Researcher: Which surface of the target does this nanobody cover? The target is ribosomal silencing factor RsfS from a Chloroflexota bacterium.

Target sequence: MERPRRVKSPRKLPRKAEPQGILDFAHLAIDAVESKKGSAIVLLDVRNLSMFTDYFLICSGESERQIKAIAGGVQEALDTGGLRRLGHEGSAESGWVLLDYGDLMVHIFAPEQRDYYDLEELWKEAPRVVTIQ

Starting nanobody: QVKLEESGGGLVQAGGSLRLSCAASGSINSGFSIGWFRQAPGKEREFVADINLRKDSTYYADSVKGRFTIYRDNYKNTVYLQMNSLKPEDTAVYYCNALDLLSIIDYWGQGTQVTVSS

A model of the two together, with the target as the first chain:
Amino acid sequence: MERPRRVKSPRKLPRKAEPQGILDFAHLAIDAVESKKGSAIVLLDVRNLSMFTDYFLICSGESERQIKAIAGGVQEALDTGGLRRLGHEGSAESGWVLLDYGDLMVHIFAPEQRDYYDLEELWKEAPRVVTIQ
Amino acid sequence: QVKLEESGGGLVQAGGSLRLSCAASGSINSGFSIGWFRQAPGKEREFVADINLRKDSTYYADSVKGRFTIYRDNYKNTVYLQMNSLKPEDTAVYYCNALDLLSIIDYWGQGTQVTVSS
């Protein structure tokens, strides 16, 4: 009887193997997005496709002020939960904010910028863990 | 490993035109978005225009819509910014930026000066 060989290609080292911890943080972020009336929420599993992160959370805000509120809400929720932010890129004025938490990346778009960059089509092979309108 | 070289900047009278070039070398592919940013003295760097290489679609800042056109030449691996009806407010250092949409890592050129005189 042959032993199955489970192959997992390292993308980042060192790598924390437990996806449940980062998924709990992703759900905290989703709750924060919803509490600020963010919309079109998608959580993508990119662990087998990206060398740089494990999950993308993508959502929309309808105005610069709402995008700022969503970003602040996510940051507060994840900080309270104990997940340290590694980076903050873009701006609400540009219509694209990226909050980098290492194994989770949170993308907050204005709808026009979301359609323009179309990250979801680029990552269409990634499993969609969460989809919320 | 992406390198960007801007060219085509200079001095021009208001109402005039310039064409900026951004020559890209290295691992550029259709997963990139390539665009232009500008920074006037004492101001924050601001977005100007971008082209999504996969979709071949473009996006412009409101301040330049109808005056500037971004386009590419696949044979030269070069992105151009045609700037028409230039105003003194367009005076800035213009930077090319290439964003790898897969990694969310970007690359910047060194900039080219555009000066629009009254």

Modeller: It covers a helical stretch bearing Tyr116, Tyr117, Leu122 and Trp123, strand residues Trp96, Leu98 and His107, and loop residues Phe52 and Asp118. The nanobody's CDR2 lies around the target's Tyr116, while CDR3 meets mostly hydrophobic side chains. Numbering is sequential along each chain, with no antibody scheme. Every structure and binding effect here is computed, not measured.

Researcher: Might the S103M variant be expected to bind more poorly than the starting design?

Modeller: Yes, much poorer binding is expected. Serine and methionine at this CDR3 position both rest against the target's Phe52. The longer chain may be hard to accommodate, but the contacts don't explain so large a drop.

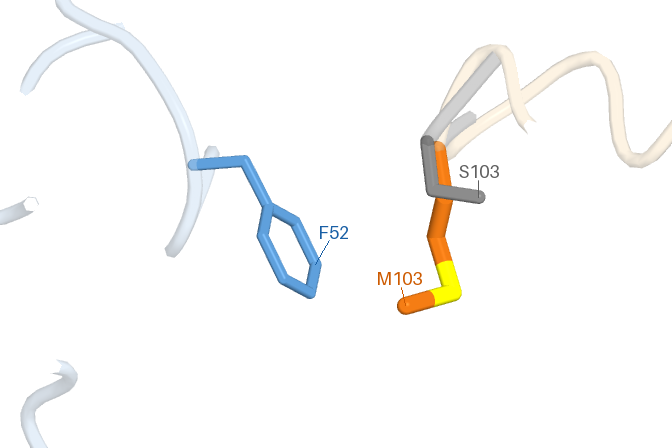
S103M beside the target's Phe52, with the old side chain gray, the new one orange and target residues blue. Only one of the repeated predictions is pictured each time, with dashes for its possible hydrogen bonds; the text goes by what most predictions agree on, which may be fewer bonds.

Researcher: Does T58W bring stronger predicted binding than the incumbent, our best design so far?

Modeller: No, predicted binding weakens. Either residue at this CDR2 position only grazes the target's Tyr116, so tryptophan adds bulk with no evident return.

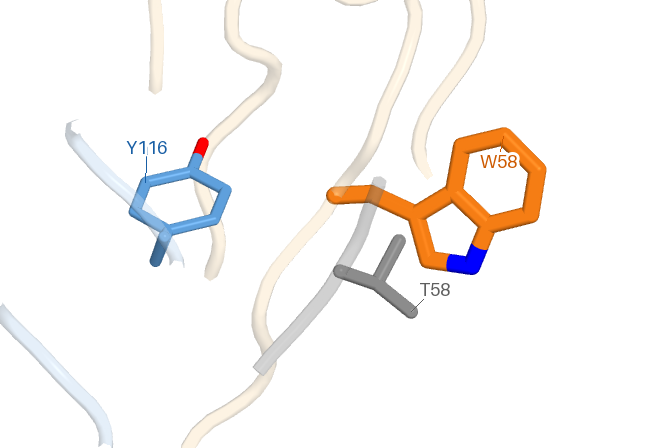
T58W with the target's Tyr116.

Researcher: True or false: S33V strengthens modelled binding.

Modeller: True, modelled binding improves, and the substitution is kept. This CDR1 residue lies against the target's Tyr117 before and after. Valine's methyl groups probably suit the aromatic ring better than serine's hydroxyl, even though the binder's Ile51 loses a backbone hydrogen bond to the target's Tyr116.

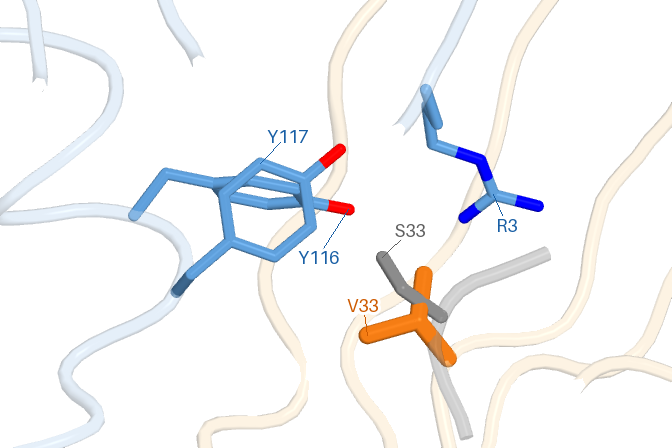
S33V with the target's Arg3, Tyr116 and Tyr117.

Researcher: Claim: the L102Y variant is a better predicted binder than the incumbent. Agree or disagree?

Modeller: Agree, it should bind better, so Tyr102 joins Val33. Like leucine, this CDR3 tyrosine contacts the target's Leu122 and Trp123. Its broad ring plausibly covers that hydrophobic pair more fully.

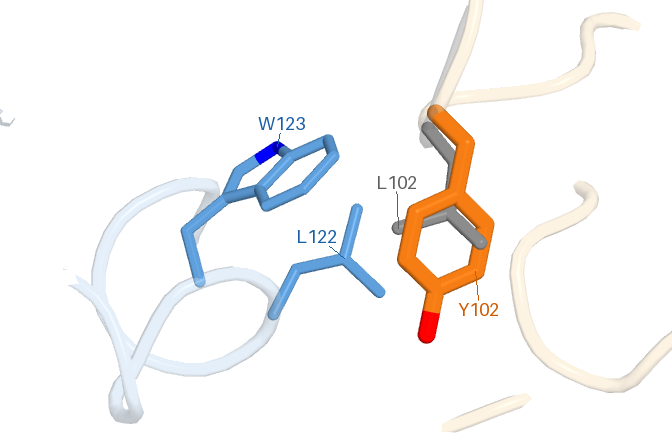
L102Y with the target's Leu122 and Trp123.

Researcher: Might N52Y be expected to weaken binding?

Modeller: Yes, it should weaken greatly. The binder's Asn52, in CDR2, hydrogen-bonds to the target's Tyr116. Tyrosine touches that residue and Tyr117, bonding to the latter's backbone instead, while the binder's Asp50 loses its backbone bond to Tyr116. The large ring may disturb how the loop sits.

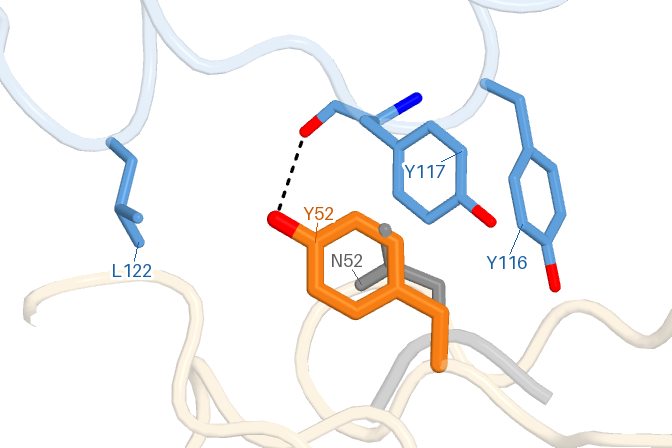
N52Y with the target's Tyr116, Tyr117 and Leu122.

Researcher: Does Y102I bring about stronger computed binding?

Modeller: No, computed binding weakens. Isoleucine keeps the target's Trp123 but trades Leu122 for Phe52. Since leucine also ranks below tyrosine, an aromatic ring seems the better fit here.

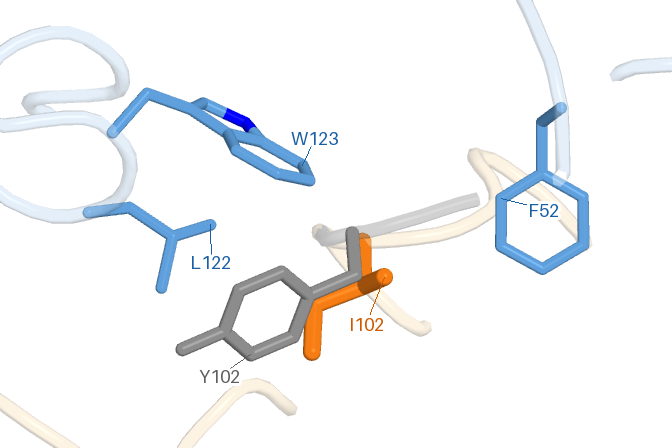
Y102I with the target's Phe52, Leu122 and Trp123.

Researcher: True or false: I104S is predicted to strengthen binding.

Modeller: False; predicted binding gets far weaker. In CDR3, Ile104 nestles against the target's Trp96, Leu98, His107 and Arg6. Serine has only a backbone-to-backbone hydrogen bond with Arg6, presumably leaving the hydrophobic patch on the strands unfilled.

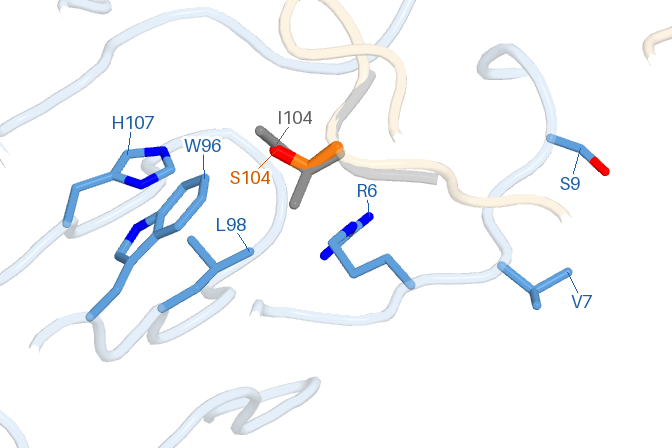
I104S with target residues including Arg6, Trp96, Leu98 and His107.

Researcher: Claim: Y59Q outdoes the incumbent in predicted binding. Agree or disagree?

Modeller: Agree, it should bind better, and Gln59 is carried forward with Val33 and Tyr102. The CDR2 tyrosine leans on the target's Glu112 and Tyr116. Glutamine retains the Tyr116 contact and hydrogen-bonds to the target's Gln113 and Tyr117. Its flexible amide can both donate and accept bonds, which likely explains the gain.

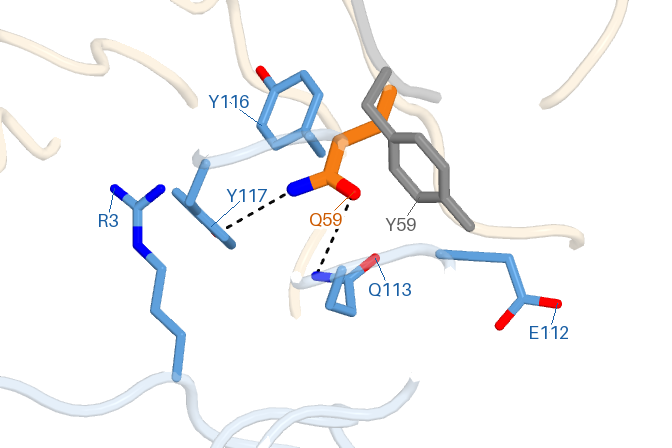
Y59Q with target residues including Glu112, Gln113, Tyr116 and Tyr117.

Researcher: Might the I104E variant be expected to bind more poorly?

Modeller: Yes, poorer binding is expected. Glutamate preserves the backbone pairing with the target's Arg6 and hydrogen-bonds to His107, but abandons Trp96 and Leu98. As with serine, polar bonding apparently cannot replace hydrophobic packing.

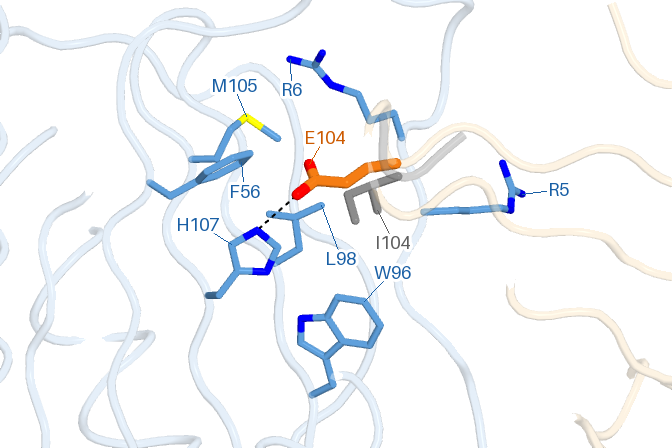
I104E with target residues including Arg6, Trp96, Leu98 and His107.

Researcher: Does S57T yield stronger modelled binding?

Modeller: No; modelled binding roughly matches the incumbent's, so serine stays. Ser57 in CDR2 makes a backbone hydrogen bond to the target's Tyr116, whereas threonine merely brushes it. That bond seems dispensable.

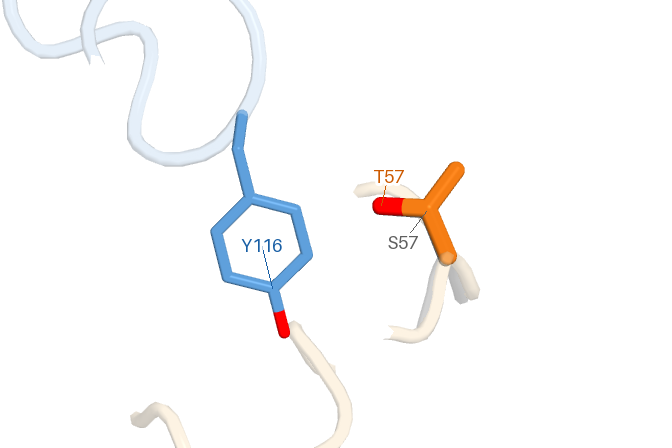
S57T with the target's Tyr116.

Researcher: True or false: I51L improves predicted binding.

Modeller: False; predicted binding is essentially unchanged, and isoleucine remains. Both CDR2 side chains are hydrophobic and hardly reach the target's Tyr116, so the interface probably registers little difference.

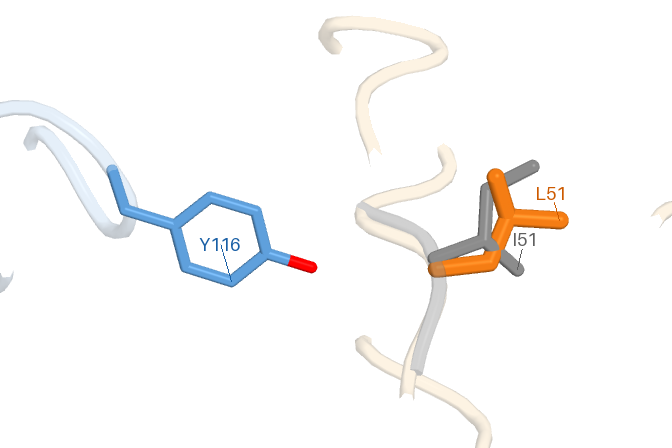
I51L with the target's Tyr116.

Researcher: Claim: the D50F variant should bind better than the incumbent. Agree or disagree?

Modeller: Disagree; it is predicted to bind far worse. Asp50 in CDR2 forms a salt bridge with the target's Arg3 and hydrogen-bonds to Tyr116. The variant has no reliable modelled placement, so its contacts are unknown, but phenylalanine offers neither the charge nor side-chain hydrogen bonds.

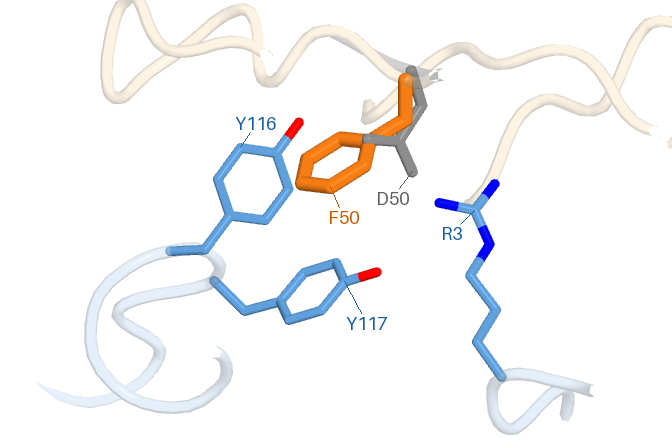
The D50F variant laid onto the incumbent's pose, with the target's Arg3, Tyr116 and Tyr117.

Researcher: Might D106F be expected to reduce binding?

Modeller: Yes, a large reduction is expected. Asp106 in CDR3 forms a salt bridge with the target's Arg5. Phenylalanine lies along the target's Arg3, Pro4 and Arg5, but on this positively charged N-terminal stretch, the added contact seems a poor exchange for a negative charge.

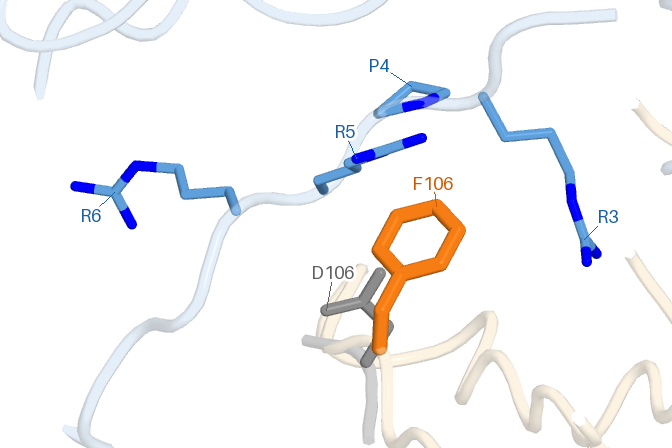
D106F with the target's Arg3, Pro4, Arg5 and Arg6.

Researcher: Does D50R lead to stronger computed binding?

Modeller: No, computed binding weakens. Arginine pairs with the target's Glu2 and hydrogen-bonds to Tyr117, but aspartate's bridge to Arg3 and bonds to Tyr116 disappear. The binder's Gln59 and Asn97 also lose bonds to the target's Tyr117 and Arg3, respectively. Together with phenylalanine, this suggests the site prefers a small acid.

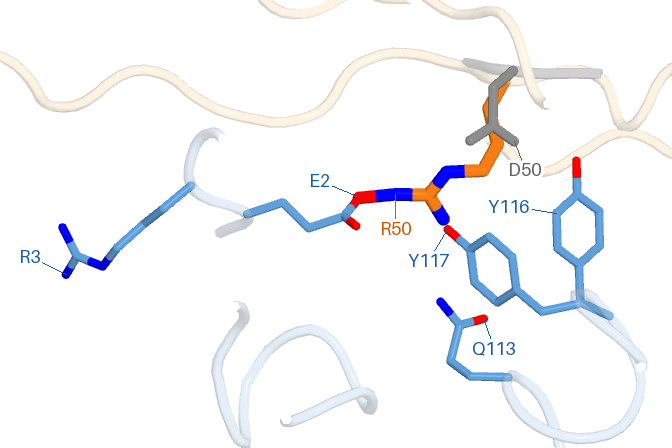
D50R with target residues including Glu2, Arg3, Tyr116 and Tyr117.

Researcher: True or false: I105F is expected to strengthen binding.

Modeller: False; binding should be essentially unchanged, so Ile105 stays. This CDR3 isoleucine touches the target's Lys8 and Pro10, while phenylalanine touches Arg6, Lys8 and Phe52. One set of contacts seems about as good as the other.

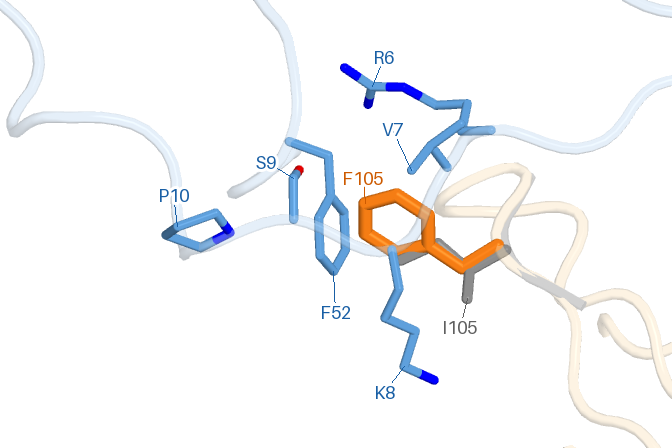
I105F with target residues including Arg6, Lys8, Pro10 and Phe52.

Researcher: Claim: N52I makes a better predicted binder. Agree or disagree?

Modeller: Disagree; the prediction is about equal, and asparagine is retained. Isoleucine swaps the hydrogen bonds to the target's Tyr116 for packing against Tyr116 and Tyr117, and the binder's Lys55 gains a bond to Tyr116's backbone. Asparagine's bonds thus look replaceable, which points to size as tyrosine's problem here.

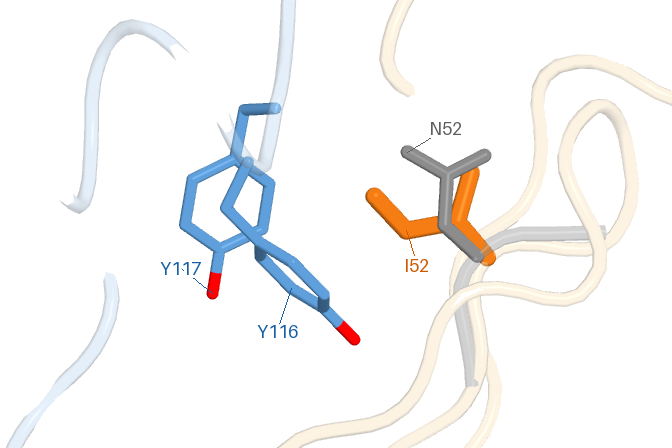
N52I with the target's Tyr116 and Tyr117.

Researcher: Might the R54N variant be expected to bind more poorly?

Modeller: No; binding should be similar, and the incumbent stands. Arg54 in CDR2 forms a salt bridge with the target's Asp118 and touches Glu121. Asparagine instead contacts the target's Leu122, as the binder's Leu101 now does too. Either the bridge contributes little or the new packing offsets its loss.

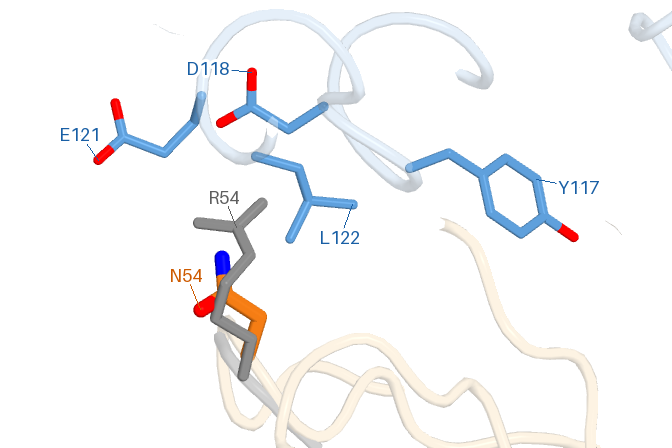
R54N with the target's Tyr117, Asp118, Glu121 and Leu122.

Researcher: Which design comes out best overall?

Modeller: S33V+Y59Q+L102Y, which is predicted to bind far better than the start and has a confidently modelled interface.

Final nanobody: QVKLEESGGGLVQAGGSLRLSCAASGSINSGFVIGWFRQAPGKEREFVADINLRKDSTQYADSVKGRFTIYRDNYKNTVYLQMNSLKPEDTAVYYCNALDLYSIIDYWGQGTQVTVSS

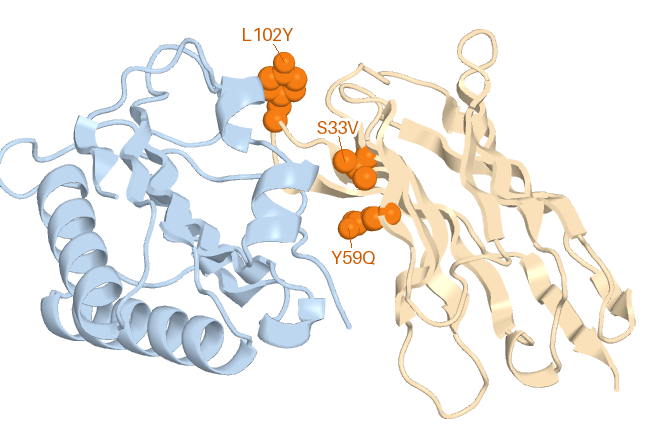
The whole final complex, with the target pale blue, the binder pale orange and side chains that differ from the start as orange spheres.

Researcher: What does this target want from a binder?

Modeller: The predictions favor hydrophobic packing alongside well-placed polar groups. In CDR3, they favor isoleucine at 104 against the target's Trp96 and Leu98, and an aromatic ring at 102 over Leu122 and Trp123. Around the target's Tyr116 and Tyr117, they favor a compact hydrophobe at binder position 33 and a hydrogen-bonding amide at 59. Aspartates at binder positions 50 and 106 suit the target's Arg3 and Arg5.

Binder positions 51, 54, 57 and 105 tolerate the substitutions tried, as does 52 with isoleucine. The predictions argue against replacing either aspartate, making 104 polar, or adding the bulk of tyrosine at 52, tryptophan at 58 or methionine at 103.